# Designing an antibody Fv against Cas2

The target is the bacterial CRISPR-associated protein Cas2: MALYFLSYDLRNNRDYQKLYDELKSFGAIQVLESTWCFKRVNTSIAALRDYFKGFIDKDDGLLIDESVGWATYNSNNTPNNLP

The starting Fv, numbered sequentially along each chain: VH: QVQLQQSGPRLVRPSQTLSLTCAISGDSITADLAAWSWIRQSPSRGLEWLGRTYYRVNWLNDYAVSVKSRITVNPDTSRNQFTLQLNSVTPEDTALYYCARNGGSSSPFSFAYWGQGTLVTVSS VL: QSALTQPASVSGSPGQSITISCTGTSSDIGGYDSVSWYQQHPDKAPKVLLYDNDKRASGVSSRFSGSKSGNTASLTISGLQAEDQADYHCSSYATGRQWVFGGGTKLTVL

Structure prediction before any mutation:
Amino acid sequence: MALYFLSYDLRNNRDYQKLYDELKSFGAIQVLESTWCFKRVNTSIAALRDYFKGFIDKDDGLLIDESVGWATYNSNNTPNNLP
Amino acid sequence: QVQLQQSGPRLVRPSQTLSLTCAISGDSITADLAAWSWIRQSPSRGLEWLGRTYYRVNWLNDYAVSVKSRITVNPDTSRNQFTLQLNSVTPEDTALYYCARNGGSSSPFSFAYWGQGTLVTVSS
Amino acid sequence: QSALTQPASVSGSPGQSITISCTGTSSDIGGYDSVSWYQQHPDKAPKVLLYDNDKRASGVSSRFSGSKSGNTASLTISGLQAEDQADYHCSSYATGRQWVFGGGTKLTVL
Repeated sequence: MALYFLSYDLRNNRDYQKLYDELKSFGAIQVLESTWCFKRVNTSIAALRDYFKGFIDKDDGLLIDESVGWATYNSNNTPNNLP
Repeated sequence: QVQLQQSGPRLVRPSQTLSLTCAISGDSITADLAAWSWIRQSPSRGLEWLGRTYYRVNWLNDYAVSVKSRITVNPDTSRNQFTLQLNSVTPEDTALYYCARNGGSSSPFSFAYWGQGTLVTVSS
Repeated sequence: QSALTQPASVSGSPGQSITISCTGTSSDIGGYDSVSWYQQHPDKAPKVLLYDNDKRASGVSSRFSGSKSGNTASLTISGLQAEDQADYHCSSYATGRQWVFGGGTKLTVL
């Protein structure tokens, strides 16, 4: 089981509930305003990028990281609260 | 290569439950990012998405608003298949039923793999 | 339930270009870049031609192209051939984790 961080820049005045709902279906939790984390097996950062880019606009930004470690300061949540 | 093979009865009486099975070969029902749907087709309504089952952290379902009160879609991981149950059918449920997959190595928004179709007639 | 509007039929001659429209709302086509187009020959399952508005599925001829503007998507078939005679369906992802389909368009090649 690997830990992933997903970060975005949402550049349009649109309803992005589709993205938030999809992240919640992965068991993701929000670490910062534009950064979520989740755990997953049998996937890749490229597959996750290709999947999640479908839930944002073509001119939005998206970053997928596979984490080797983390540290937070004054965050909304941490990976310790992942199921 | 992913293939979907459907089975189930073709005649169902009004008020009974329509039950269909879709067997999956060439990939696992738990394949990463995949989702497994039932879609039906009739002359009056065209293609109509009914619902899906999919695994992310746990098994999840989404159902079309029009059938939400009557539909269940269940995975069976041990047999690598999924089922449709549609309760309390009427003649308006007569249609050609397809199972289909979206996602996986394909787009999350398109159905790249379809079963062969099963024509189900609801009549006395 | 279907919310997408397609013309019931279109026709064209071999070699011509035709366009099939698919109109929805901001809750489907307008809100998601998720339009797919399917070709369906008689007694066959639908086959995906295009996805994500304008991307061709593997093995699909470049004669098929797609576009979207606002709440309307379009499928264009150039260099029309006899085997293109089929039903064409559009679909979109929609608010509430739904999919919606158009009513279908019968293309006749004359």

All structures and binding outcomes here are a computer model's predictions, not measurements.

## CDR-H2 and the CDR3 loops

The first variant carries heavy-chain R56F, in CDR-H2. The arginine lies against target S25 and F26, hydrogen-bonds to Y51, and makes a backbone hydrogen bond with R40, whose positive charge is close to its own. Incorporating R56F is predicted to reduce affinity sharply. The variant has no reliable pose, so its contacts are unknown. Phenylalanine keeps the bulk but has no charge or side-chain hydrogen-bond donor, which suggests that packing alone is not enough here.

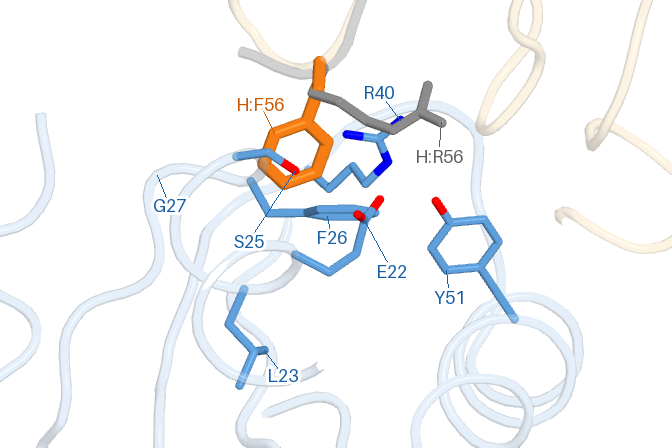
Heavy-chain R56F, laid onto the parent's pose near target S25, F26, R40 and Y51, with the old side chain gray, the new one orange and target residues blue. Dashes in these pictures mark polar contacts in a single prediction; the text counts only contacts that most of the models share.

Light-chain R97Y replaces a CDR-L3 arginine that only grazes target D21 and E22. Owing to R97Y, the modelled complex weakens greatly. No dependable binding geometry emerges. Opposite charges attract without tight contact, so the arginine may contribute more beside these acidic residues than its light touch implies.

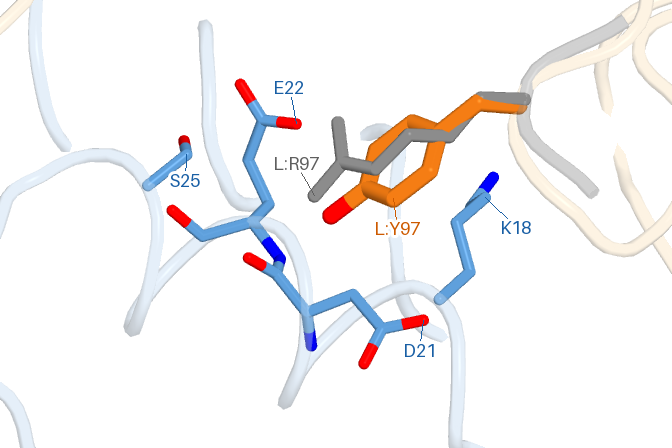
Light-chain R97Y, with target K18, D21, E22 and S25.

Heavy-chain F109P changes a CDR-H3 residue whose ring rests on target G54 and F55. The F109P variant is one to drop: it is predicted to bind far worse than the parent, the best design so far. Its placement on Cas2 is uncertain. Proline removes the aromatic surface and restricts the backbone, and either effect could account for the loss.

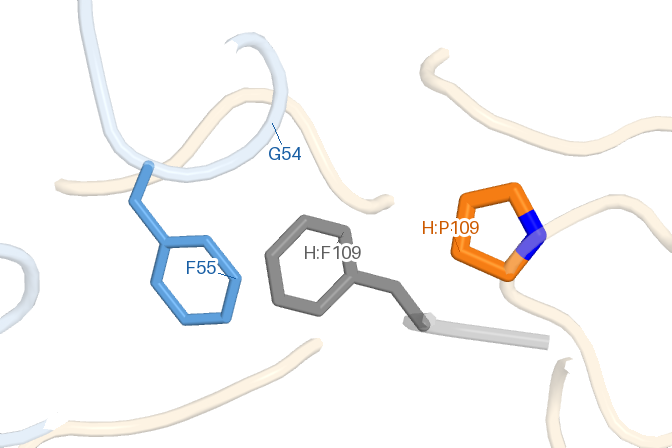
Heavy-chain F109P, laid onto the parent's pose beside target G54 and F55.

Heavy-chain R56D reverses the charge of the arginine that meets target S25, F26, R40 and Y51. Computed binding strength for the R56D variant seems lower than for the parent. The model settles on no clear pose. Aspartate could in principle attract target R40, but it is probably too short to reproduce the arginine's packing and its bond to Y51.

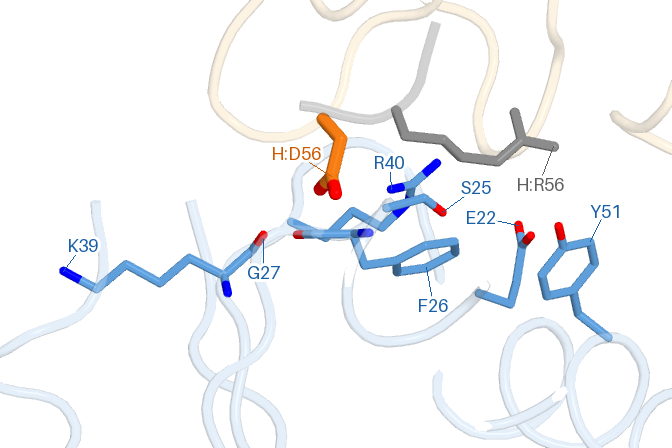
Heavy-chain R56D, with target E22, S25, F26, R40 and Y51.

Light-chain R97G removes the side chain that brushes target D21 and E22. The R97G mutant is expected to bind less avidly than the parent, which is still the starting design. Its contacts cannot be assigned with confidence. Both a large and a tiny neutral replacement lose ground, pointing to positive charge as the useful feature, although glycine may also loosen the loop.

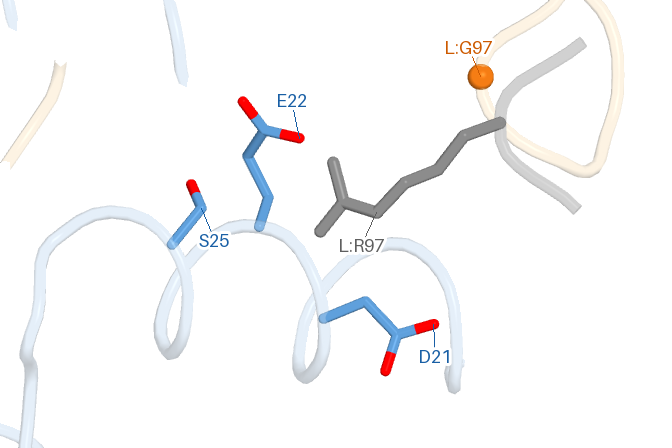
Light-chain R97G, with target D21, E22 and S25.

## The polar contacts around target K18, R40 and D15

Light-chain Y32H edits a CDR-L1 tyrosine that leans on target K18. Incorporating Y32H is predicted to boost affinity, and this variant becomes the parent. Histidine keeps the packing and adds a hydrogen bond to K18, plausibly because an unprotonated ring nitrogen can accept one from lysine.

The surroundings shift too. Heavy-chain F109 and light-chain Y93 now touch target K18, light-chain G31 loses its backbone bond to it, and light-chain K68 approaches the similarly charged target R14. A snugger enclosure of K18 probably outweighs these costs.

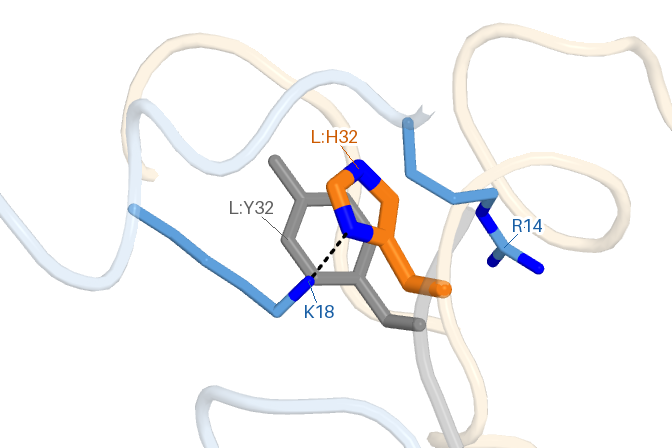
Light-chain Y32H, with target R14 and K18.

Heavy-chain D32Q, in CDR-H1, replaces an aspartate that forms a salt bridge with target R40 and a hydrogen bond with T43. With D32Q, the modelled complex stays about as stable as before, and the edit is not carried forward. Glutamine hydrogen-bonds to target R40 and the V41 backbone and lies against N42. These neutral contacts appear to repay the lost salt bridge, but no more.

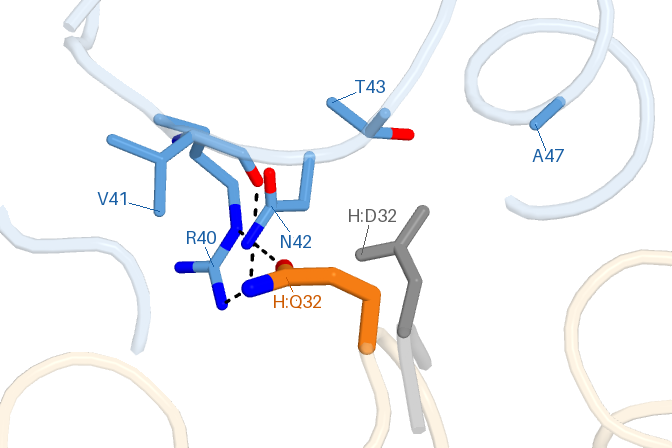
Heavy-chain D32Q, with target R40, V41, N42 and T43.

Light-chain T95S trims a methyl group from a CDR-L3 threonine in faint contact with target D15. The T95S variant brings no real gain or loss in predicted binding, so the parent keeps threonine. Serine forms a hydrogen bond with D15. Such a bond may be worth little when it merely replaces bonds to water.

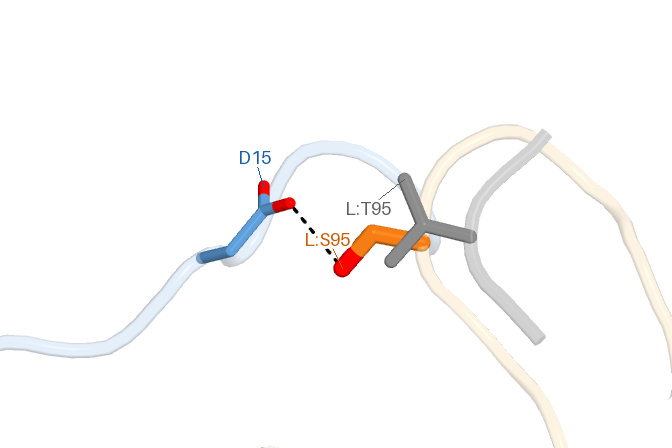
Light-chain T95S, with target D15.

## The heavy-chain loops near target F26 and Y51

Heavy-chain L33F alters a CDR-H1 leucine that sits against target F26 and Y51. Predicted binding strength for the L33F variant seems higher than for the parent, and the edit is carried forward alongside light-chain H32. Phenylalanine keeps those contacts and also reaches target A47 and L48, so the larger ring probably fills this hydrophobic patch more completely. Elsewhere, heavy-chain V57 gains a backbone-to-backbone hydrogen bond with target S25, heavy-chain S105 meets target Y51, and light-chain T95 hydrogen-bonds to target D15.

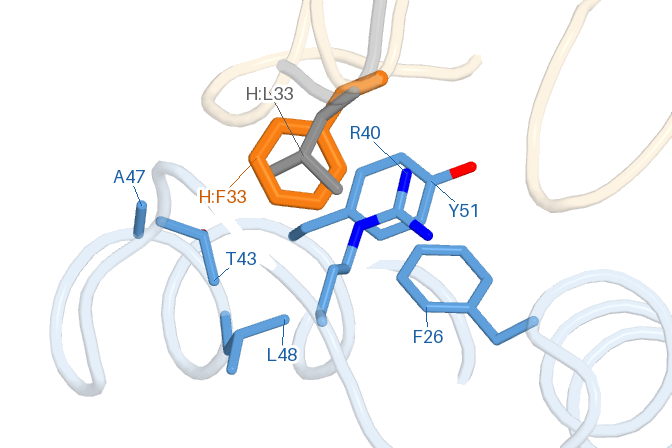
Heavy-chain L33F, with target F26, A47, L48 and Y51.

Heavy-chain R56Q puts a neutral amide in place of the arginine, which in this parent forms a salt bridge with target E22 besides contacting S25, F26, R40 and Y51. The R56Q mutant is expected to bind far less avidly than the parent. It yields no trustworthy pose. Glutamine can donate hydrogen bonds, but it cannot make the salt bridge and likely lacks the necessary reach.

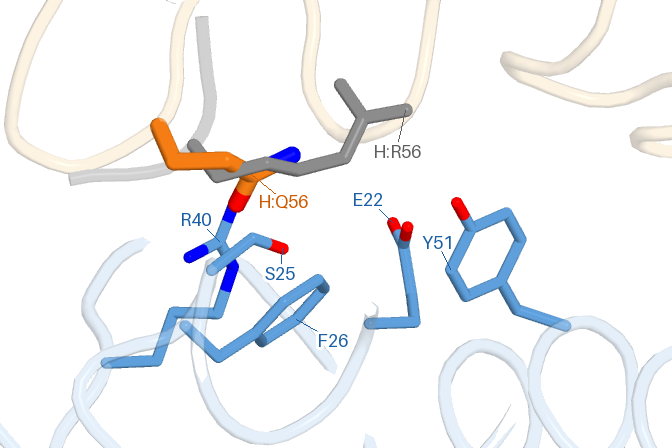
Heavy-chain R56Q, laid onto the parent's pose near target E22, S25, F26, R40 and Y51.

Heavy-chain A34L enlarges a CDR-H1 alanine that has no consistent contact with Cas2. Incorporating A34L is predicted to raise affinity, and the variant becomes the new parent. Leucine makes no lasting target contact either, while heavy-chain S105 loses touch with target Y51 and heavy-chain F109 with target G54. The contacts do not explain the gain. Leucine might brace the loop from within the antibody, but that is conjecture.

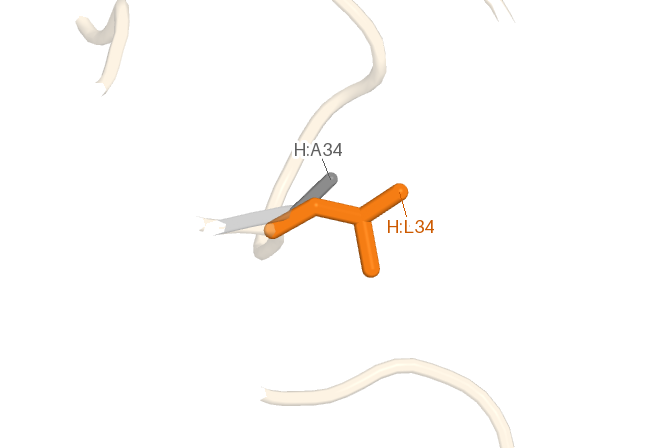
Heavy-chain A34L, with no target residue close enough to be drawn.

Heavy-chain R56D is now made in this parent, where the arginine pairs with target E22, lies along S25 and F26, and hydrogen-bonds to Y51. Owing to R56D, the predicted complex weakens severely. The variant cannot be placed reliably. A short acid would likely give up packing and turn the attraction to E22 into repulsion.

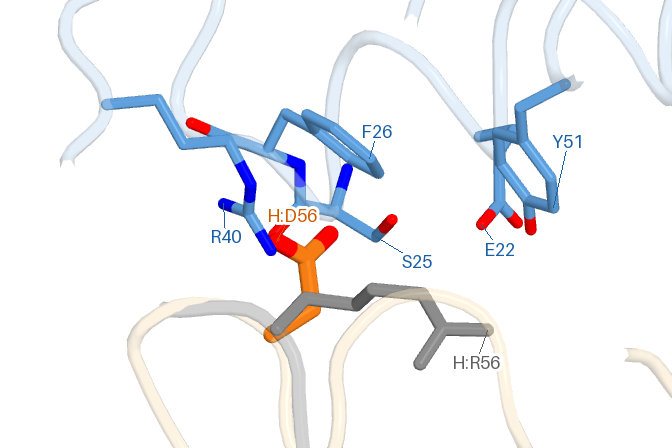
Heavy-chain R56D, laid onto the parent's pose near target E22, S25, F26, R40 and Y51.

## The CDR1 loops and CDR-H2

Heavy-chain D32Y puts an aromatic ring where aspartate forms its salt bridge with target R40. The D32Y variant is one to drop, with far worse predicted binding. Tyrosine lies against target R40 and N42 and hydrogen-bonds to the V41 backbone. Glutamine, tolerated in an earlier parent, keeps a hydrogen bond to R40, whereas tyrosine does not. A polar partner for R40 therefore seems important, though the ring's bulk may also hurt.

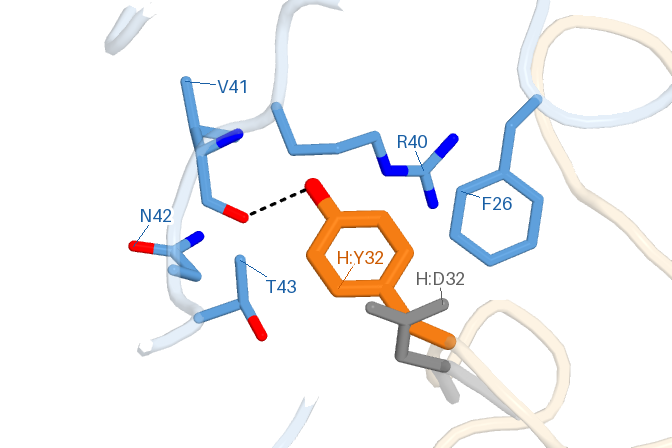
Heavy-chain D32Y, with target R40, V41, N42 and T43.

Light-chain H32Y restores the starting residue where histidine both touches and hydrogen-bonds to target K18. Computed binding strength for the H32Y variant seems much lower than for the parent. Tyrosine retains the packing without the hydrogen bond, and light-chain T95 also loses its bond to target D15. The forward and reverse edits agree, supporting the idea that K18 favors a well-placed acceptor.

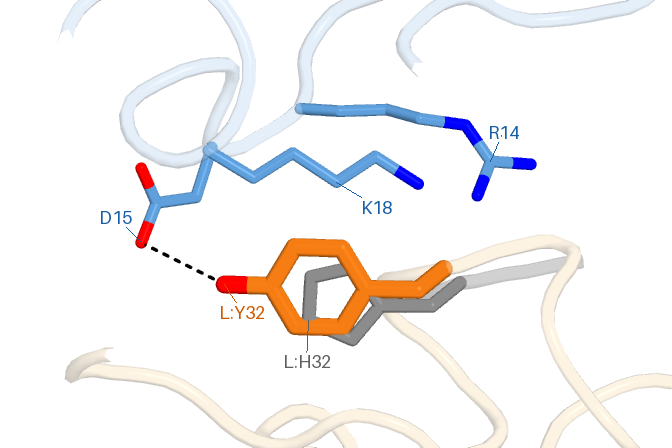
Light-chain H32Y, with target R14, D15 and K18.

Heavy-chain F33L returns leucine to the position where phenylalanine spans target F26, A47, L48 and Y51. The F33L mutant is expected to bind less avidly than the parent. Leucine reaches only F26 and Y51, although heavy-chain F109 regains contact with target G54. Coverage of target A47 and L48 again looks like the source of the ring's advantage.

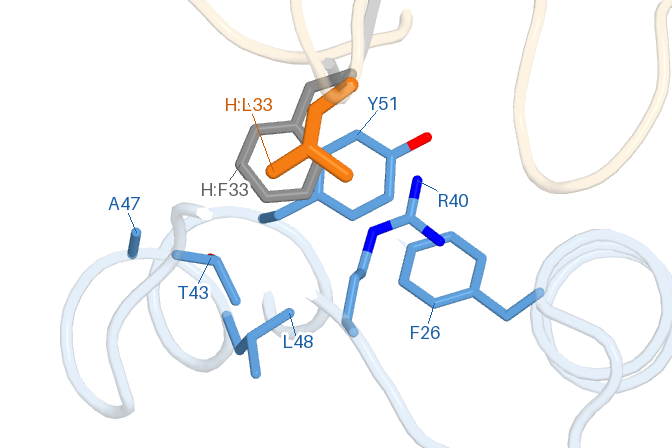
Heavy-chain F33L, with target F26, A47, L48 and Y51.

Heavy-chain R56K exchanges one basic residue for another at the position that engages target E22, S25, F26 and Y51. Incorporating R56K is predicted to reduce affinity steeply. Lysine keeps the E22 salt bridge and the packing against S25 and F26, but loses the hydrogen bond to Y51 and brings its charge near target R40. The backbone bond between heavy-chain V57 and target S25 also disappears. Charge alone seems insufficient: arginine's broad guanidinium group can probably serve E22 and Y51 together in a way that lysine's amine cannot.

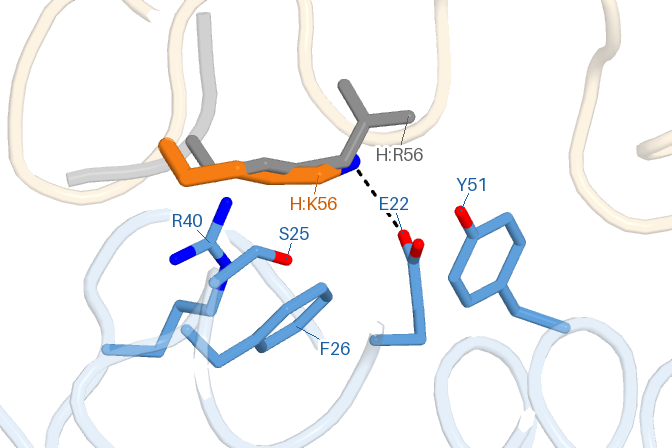
Heavy-chain R56K, with target E22, S25, F26, R40 and Y51.

Light-chain D33T neutralizes a CDR-L1 aspartate that forms a salt bridge with target R14 but also sits near the acidic D57. Owing to D33T, the modelled complex weakens greatly. Threonine only skims target K18. Light-chain H32 exchanges its hydrogen bond to K18 for a backbone one and meets target Y16 and I56, while heavy-chain V57 loses its bond to target S25. Light-chain K68 no longer lies near target R14. Losing the salt bridge seems to shift the interface, at a cost greater than any relief from like charges.

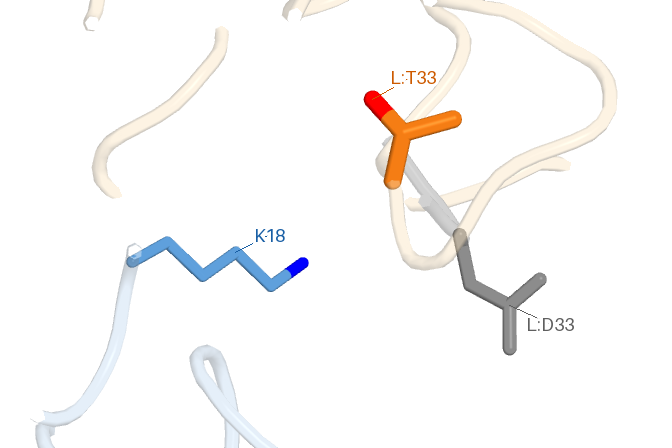
Light-chain D33T near target K18, with the parent laid onto the variant's pose.

## The interface as a whole

The best design combines light-chain Y32H with heavy-chain L33F and A34L. Its interface is modelled with confidence, and it is predicted to bind far better than the starting Fv.

Its sequence: VH: QVQLQQSGPRLVRPSQTLSLTCAISGDSITADFLAWSWIRQSPSRGLEWLGRTYYRVNWLNDYAVSVKSRITVNPDTSRNQFTLQLNSVTPEDTALYYCARNGGSSSPFSFAYWGQGTLVTVSS VL: QSALTQPASVSGSPGQSITISCTGTSSDIGGHDSVSWYQQHPDKAPKVLLYDNDKRASGVSSRFSGSKSGNTASLTISGLQAEDQADYHCSSYATGRQWVFGGGTKLTVL

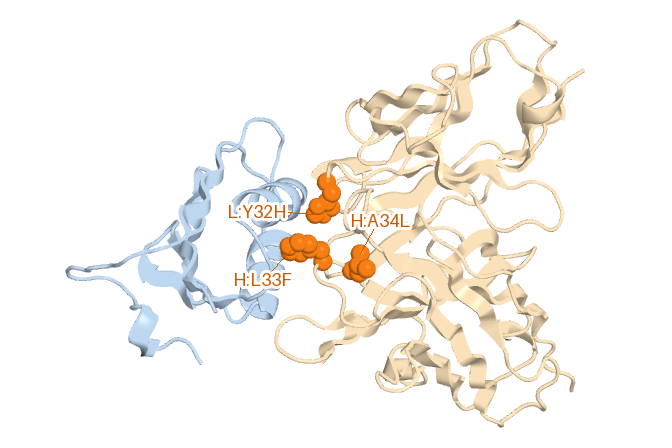
The final complex, with Cas2 pale blue, the Fv pale orange and the side chains that differ from the start as orange spheres.

On the heavy chain, the predictions favor phenylalanine over leucine at position 33, covering target F26, A47, L48 and Y51. They favor arginine specifically at 56, linking target E22 and Y51, and a polar partner for target R40 at 32, where aspartate and glutamine fare similarly. Heavy-chain P108 and F109 supply packing around target F55, and leucine is preferred to alanine at heavy-chain 34 for reasons the contacts leave open.

On the light chain, they favor histidine at 32 to hydrogen-bond with target K18, aspartate at 33 to pair with target R14, and arginine at 97 beside target D21 and E22. Either threonine or serine serves at light-chain 95.

The predictions argue against replacing heavy-chain R56, even with lysine, and against neutralizing light-chain D33 or R97, placing tyrosine at position 32 of either chain, or putting proline at heavy-chain 109.